An arginine on one helix of the target, a bacterial DUF4007 domain-containing protein, meets the starting nanobody in three ways: it forms a salt bridge with an aspartate, lies against an isoleucine and offers its backbone to a tyrosine for a hydrogen bond. All structures and outcomes here are computed rather than measured, and real binding may differ.

The target sequence is: MKNRQSRLDTMERLGFKQSKAGAHLARTMMLDELTSLLAYVDRLEATRADYEKAIKEDNCLGKPSAKARALTARHLVDLYALDPSVALFRNLLFFWKRDPEGRKLLALLCAYARDPILRLSAPIIQNSSPGQAISTQDMADLIEKTFPGRFSPAMLKSAAQNLNGTWTSSGHLIGKRNKFRSKASPTAGAVAYALLLGYLTGAGGLGLFGTEYASLLDCGRDKAIDLAEEAARRGWITFKRVGDVIELGFRNLTTDTEREWLRELC

The starting nanobody is: EVQLVESGGGLVQAGGSLRLFCAASGFTVRHSYIAWLRQAPGKRREWVALIDSIEFTAYADSVKDRFTISRDNAKNTVSLQMNSLKPEDTAIYFCARFELGGGFLWGQGTQVTVSS

That arginine is the target's Arg119, and it is reached by the binder's CDR1 and CDR2 loops. CDR3 lies against two other stretches of the target, around Gln126 and Cys219. The starting design is the first running best.

Round one puts histidine in place of Ser53 in CDR2 and valine in place of Leu100 in CDR3, and the pair is expected to reduce affinity greatly. The serine hydrogen bonds to the target's Arg7, Glu212 and Tyr213, while the leucine rests on the target's Phe209, Ala214, Gly220 and Arg221. The variant cannot be placed reliably, and the loss cannot be assigned to either change alone.

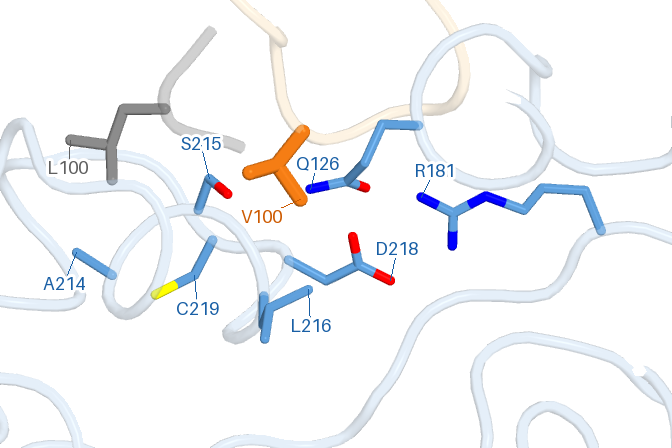
Valine (orange) in place of Leu100 (gray), laid onto the earlier pose, with target residues including Ala214, Ser215 and Cys219 in blue. The close-ups each come from a single predicted structure, whose polar contacts are dashed; the text counts only contacts that most of the models share.

With lysine in place of Leu100, the design in round two is predicted to bind more weakly. Its pose is uncertain, but a positive charge plausibly fits poorly beside the target's nonpolar Phe209 and positive Arg221.

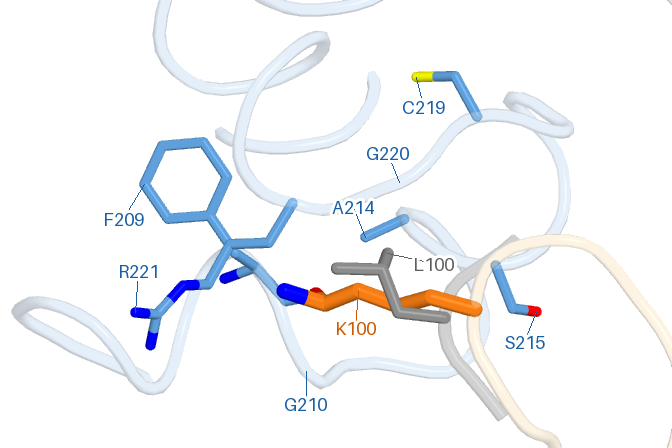
Lysine in place of Leu100, with the target's Phe209, Ala214 and Arg221.

Round three, glutamine in place of Ala58 in CDR2, is computed to be very unfavorable. The alanine only grazes the target's Leu120 and Thr146. There may be no room for a longer polar side chain, though no dependable pose is available to confirm this.

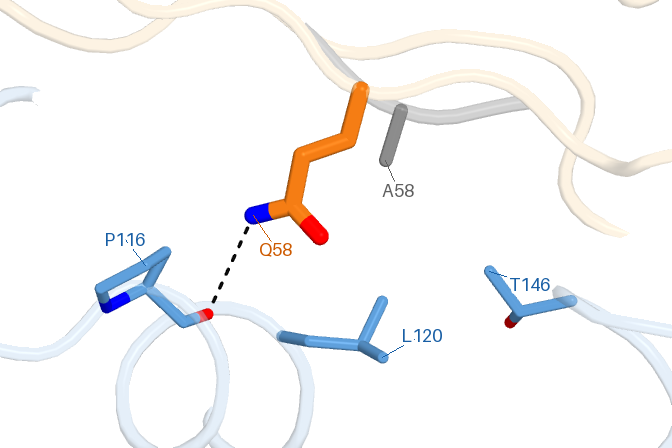
Glutamine in place of Ala58, with the target's Pro116, Leu120 and Thr146.

In round four, alanine in place of Leu100 is expected to reduce affinity. The binder's placement is again unclear, but a methyl group probably cannot cover the target patch that leucine spans, from Phe209 to Arg221.

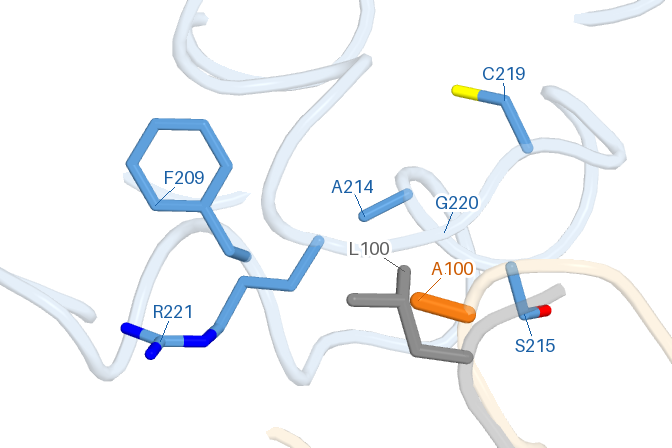
Alanine in place of Leu100, with the target's Phe209, Ala214 and Arg221.

Round five puts leucine in place of Phe98 in CDR3, and the design is predicted to bind more tightly, becoming the running best. The ring touches the target's Ala122, Pro123, Gln126, Glu212 and Ser215, whereas leucine touches only Gln126. A smaller side chain may let the loop settle more comfortably, but the contacts alone do not explain the gain.

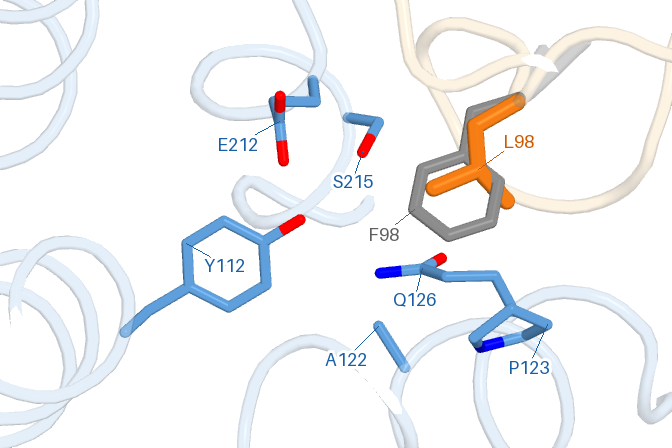
Leucine in place of Phe98, with the target's Ala122, Pro123 and Gln126.

Leucine in place of Phe104, also in CDR3, is expected to enhance affinity greatly in round six and is carried forward. The ring lies against the target's Pro123 and Asn127, and leucine keeps only Asn127. Elsewhere, the binder's Tyr33, Trp47 and Phe56 gain contact with the target's Arg119, Leu120 and Ser19, respectively, while the binder's Glu55 loses its salt bridge to the target's Arg4. Such scattered effects suggest that removing the ring lets the whole nanobody reseat.

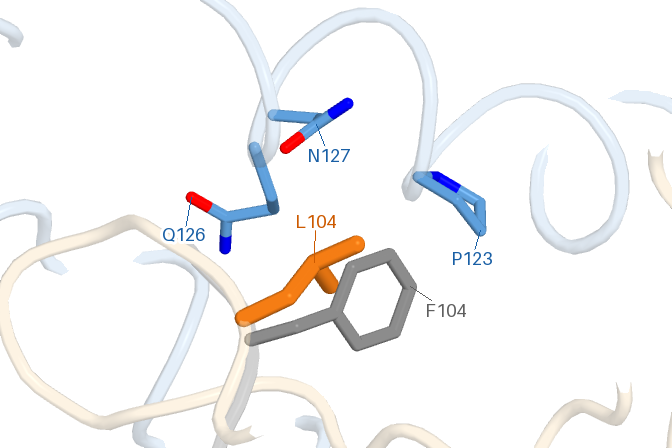
Leucine in place of Phe104, with the target's Pro123, Gln126 and Asn127.

Round seven tries isoleucine in place of Glu55 in CDR2, which is computed to be strongly unfavorable. In the running best, the glutamate lies along the target's Arg4 and Leu8, pairs with Arg7 and makes a backbone hydrogen bond to Gln18. Isoleucine touches Leu8 and Gln18 but makes neither polar interaction, suggesting that this arginine-rich corner needs a negative charge.

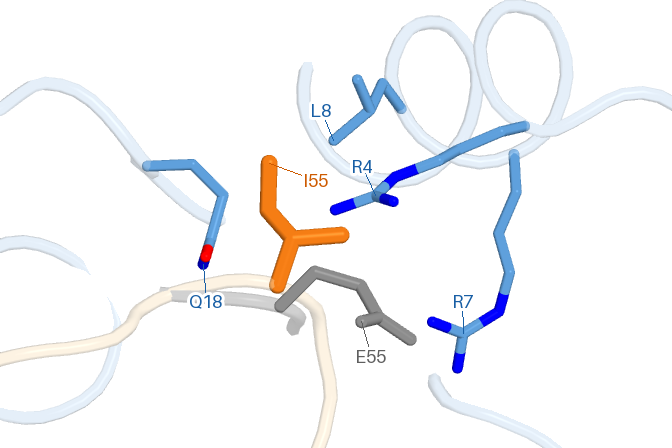
Isoleucine in place of Glu55, with the target's Arg4, Arg7, Leu8 and Gln18.

Round eight combines methionine in place of Gly101 with glutamine in place of Leu104, and this CDR3 variant is predicted to bind far more weakly. The glycine's backbone hydrogen bonds to that of the target's Cys219, and the leucine touches the target's Asn127. No trustworthy pose emerges, and this round cannot separate the two effects.

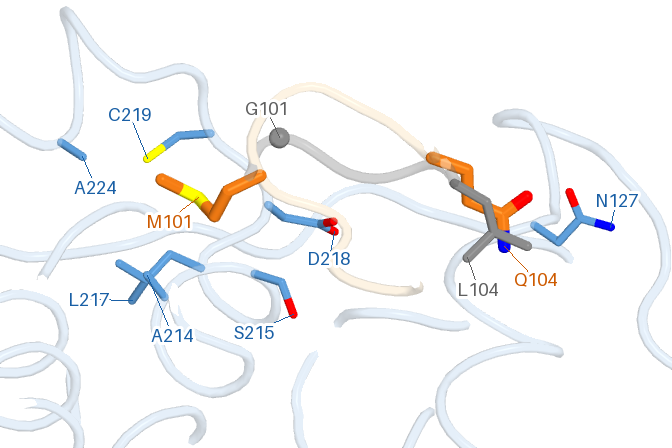
Methionine in place of Gly101 and glutamine in place of Leu104, laid onto the earlier pose, with the target's Asn127, Asp218 and Cys219.

Leucine in place of Ile54 in CDR2 leaves predicted affinity about the same in round nine. Both isomers touch the target's Phe16 and Gln18 and make a backbone hydrogen bond to Gln18. Leucine trades the target's Arg119 for Met11, and the binder's Glu55 loses its salt bridge to the target's Arg7. Either hydrophobic shape seems acceptable, and the running best keeps isoleucine.

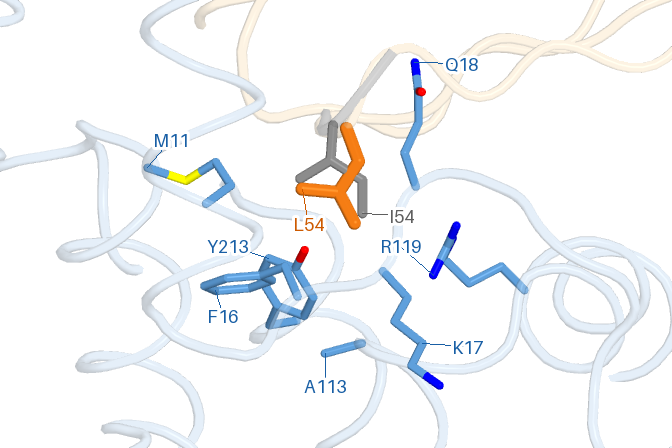
Leucine in place of Ile54, with the target's Met11, Phe16, Gln18 and Arg119.

Round ten brings phenylalanine in place of His31 in CDR1 and methionine in place of Leu100, which together are expected to enhance affinity. Both enter the running best. Histidine touches the target's Gly202 and Ala203; phenylalanine adds Thr201, Thr211 and a hydrogen bond between its backbone and that of Glu212. Leucine at this stage touches the target's Ala214, Gly220 and Arg221, and the longer, flexible methionine also reaches Phe209 and Ala224. The binder's Glu55 regains its salt bridge to the target's Arg4. Broader packing probably helps, though neither change can be credited alone.

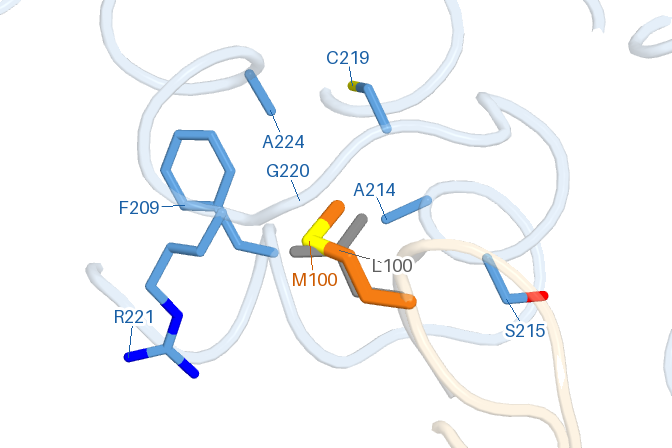
Methionine in place of Leu100, with the target's Phe209, Ala214, Arg221 and Ala224.

With tyrosine in place of Glu55, the design in round eleven is predicted to bind much more weakly. Tyrosine preserves the packing against the target's Arg4 and Leu8 and the backbone bond to Gln18, but the salt bridges to Arg4 and Arg7 disappear. As with isoleucine, the missing charge is the likely cause.

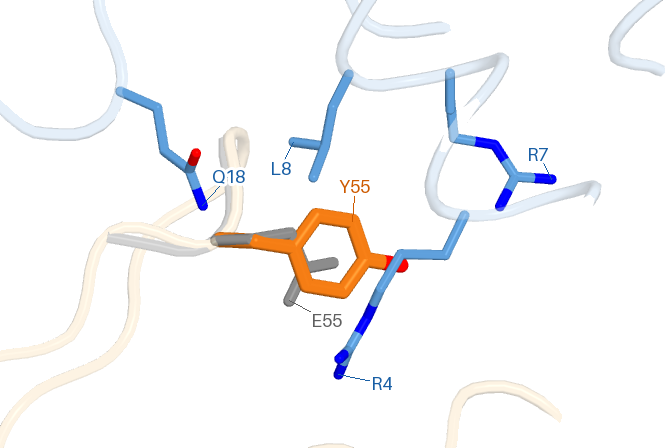
Tyrosine in place of Glu55, with the target's Arg4, Arg7, Leu8 and Gln18.

Round twelve, methionine in place of Ser53, is computed to be highly unfavorable. The serine sits against the target's Glu212, hydrogen bonding to it through both side chain and backbone. The variant has no reliable pose, but methionine lacks the hydroxyl and, like histidine earlier, may be too large.

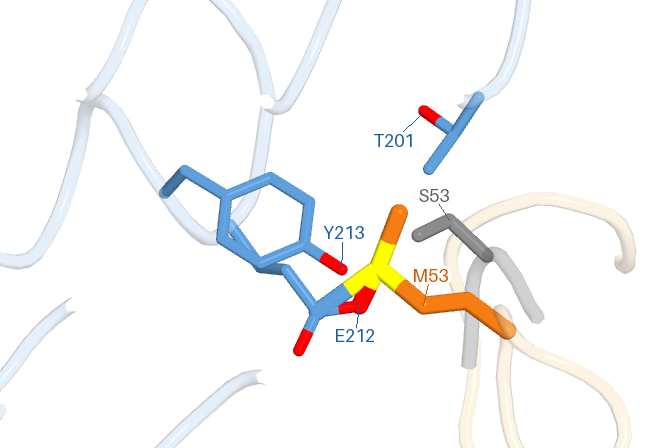
Methionine in place of Ser53, with the target's Thr201, Glu212 and Tyr213.

In round thirteen, methionine in place of Tyr33 in CDR1 is computed to be roughly neutral, so tyrosine stays. Methionine retains contact with the target's Arg119, Pro123 and Glu212 but gives up the hydrogen bond to the Arg119 backbone. Packing may matter more here than that bond, or a bond gained between the binder's Ser53 and the target's Tyr213 may compensate.

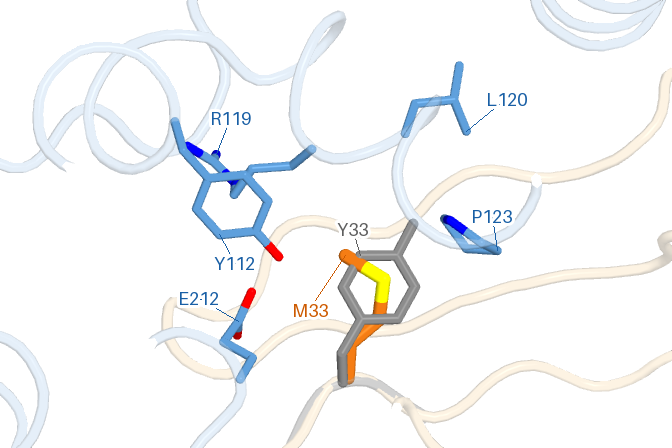
Methionine in place of Tyr33, with the target's Arg119, Pro123 and Glu212.

Histidine in place of Leu104 is expected to reduce affinity sharply in round fourteen. Leucine touches only the target's Asn127, and histidine adds Pro123 and Gln126. However, the binder's Arg97 loses a hydrogen bond to the backbone of the target's Gly210, and the binder's Leu98 parts from the target's Ala122. A ring here, whether histidine or the original phenylalanine, may push CDR3 out of position.

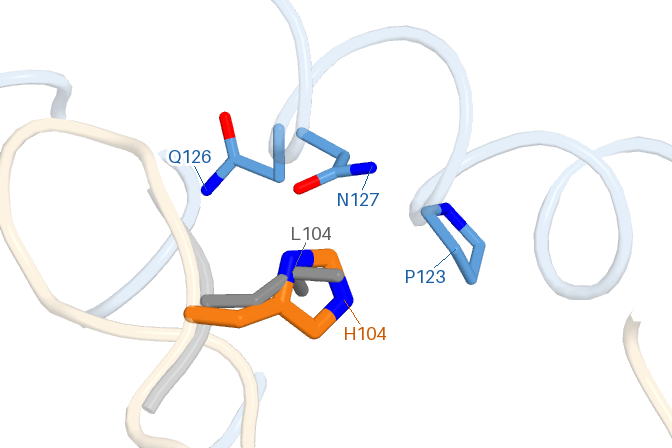
Histidine in place of Leu104, with the target's Pro123, Gln126 and Asn127.

Round fifteen puts methionine in place of Gly101 on its own, and the design is predicted to bind far more weakly. The backbone hydrogen bond to the target's Cys219 gives way to simple contact with Gly220. Having no side chain, glycine probably permits the close approach or backbone shape that this bond requires.

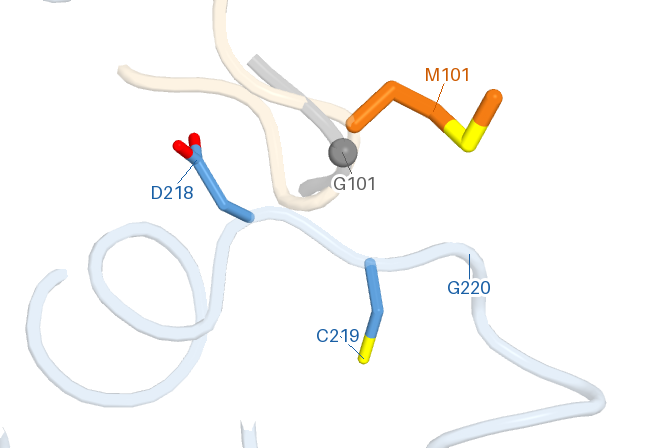
Methionine in place of Gly101, with the target's Asp218, Cys219 and Gly220.

Isoleucine in place of Leu98, in round sixteen, is computed to be very unfavorable. Leucine now touches the target's Ala122, Pro123 and Gln126, while isoleucine reaches only Gln126. Branching next to the backbone may suit the loop poorly. The lost contacts are not a full explanation, since leucine also touches only Gln126 in round five.

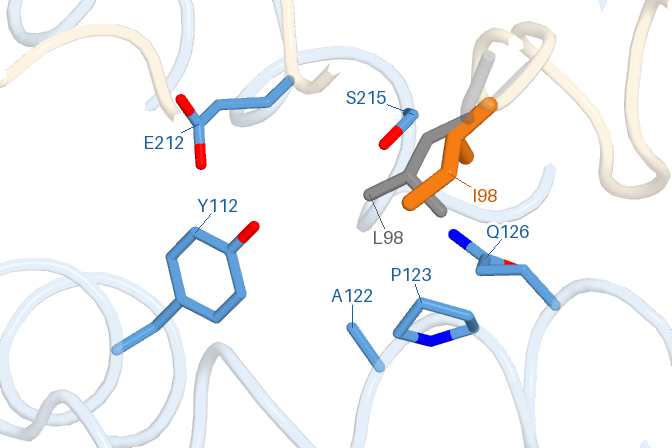
Isoleucine in place of Leu98, with the target's Ala122, Pro123 and Gln126.

Round seventeen puts tryptophan in place of Asp52 in CDR2, a change expected to reduce affinity greatly. The aspartate forms a salt bridge with the target's Arg119, although it sits near the like-charged Glu212. Tryptophan lies against both but cannot pair with the arginine. The binder's Ser53 and Ile54 also lose backbone hydrogen bonds to the target's Arg7 and Gln18, so its bulk probably disturbs the loop too.

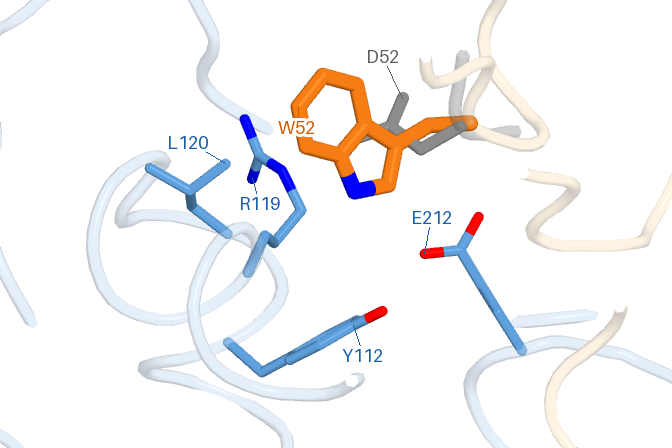
Tryptophan in place of Asp52, with the target's Arg119 and Glu212.

The best design overall is the one from round ten, which is predicted to bind far more tightly than the start. It carries phenylalanine in place of His31, leucine in place of Phe98, methionine in place of Leu100 and leucine in place of Phe104.

Its sequence is: EVQLVESGGGLVQAGGSLRLFCAASGFTVRFSYIAWLRQAPGKRREWVALIDSIEFTAYADSVKDRFTISRDNAKNTVSLQMNSLKPEDTAIYFCARLEMGGGLLWGQGTQVTVSS

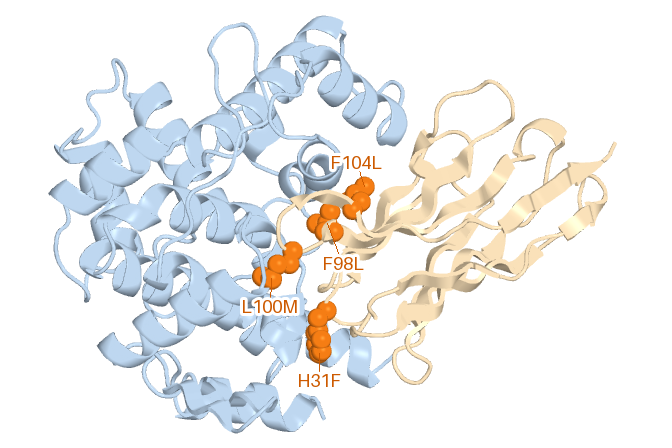
The whole final complex, with the target pale blue, the binder pale orange and the side chains that differ from the start as orange spheres.

Against this target, the predictions favor a CDR2 that meets arginines with acids: the binder's Asp52 for the target's Arg119, and its Glu55 for the target's Arg4 and Arg7. They favor small residues at the binder's Ser53, Ala58 and Gly101, and leucine at its positions 98 and 104. Binder position 100 suits a long nonpolar side chain facing the target's Phe209 and Ala214, with methionine doing best when accompanied by phenylalanine at position 31. Binder positions 33 and 54 each tolerate the hydrophobic alternative tried.

The predictions disfavor removing either acid, enlarging the small residues, putting lysine or alanine at position 100, isoleucine at 98, or a ring at 98 or 104. At those last two positions, the computed preference is for leucine even though a ring touches more of the target.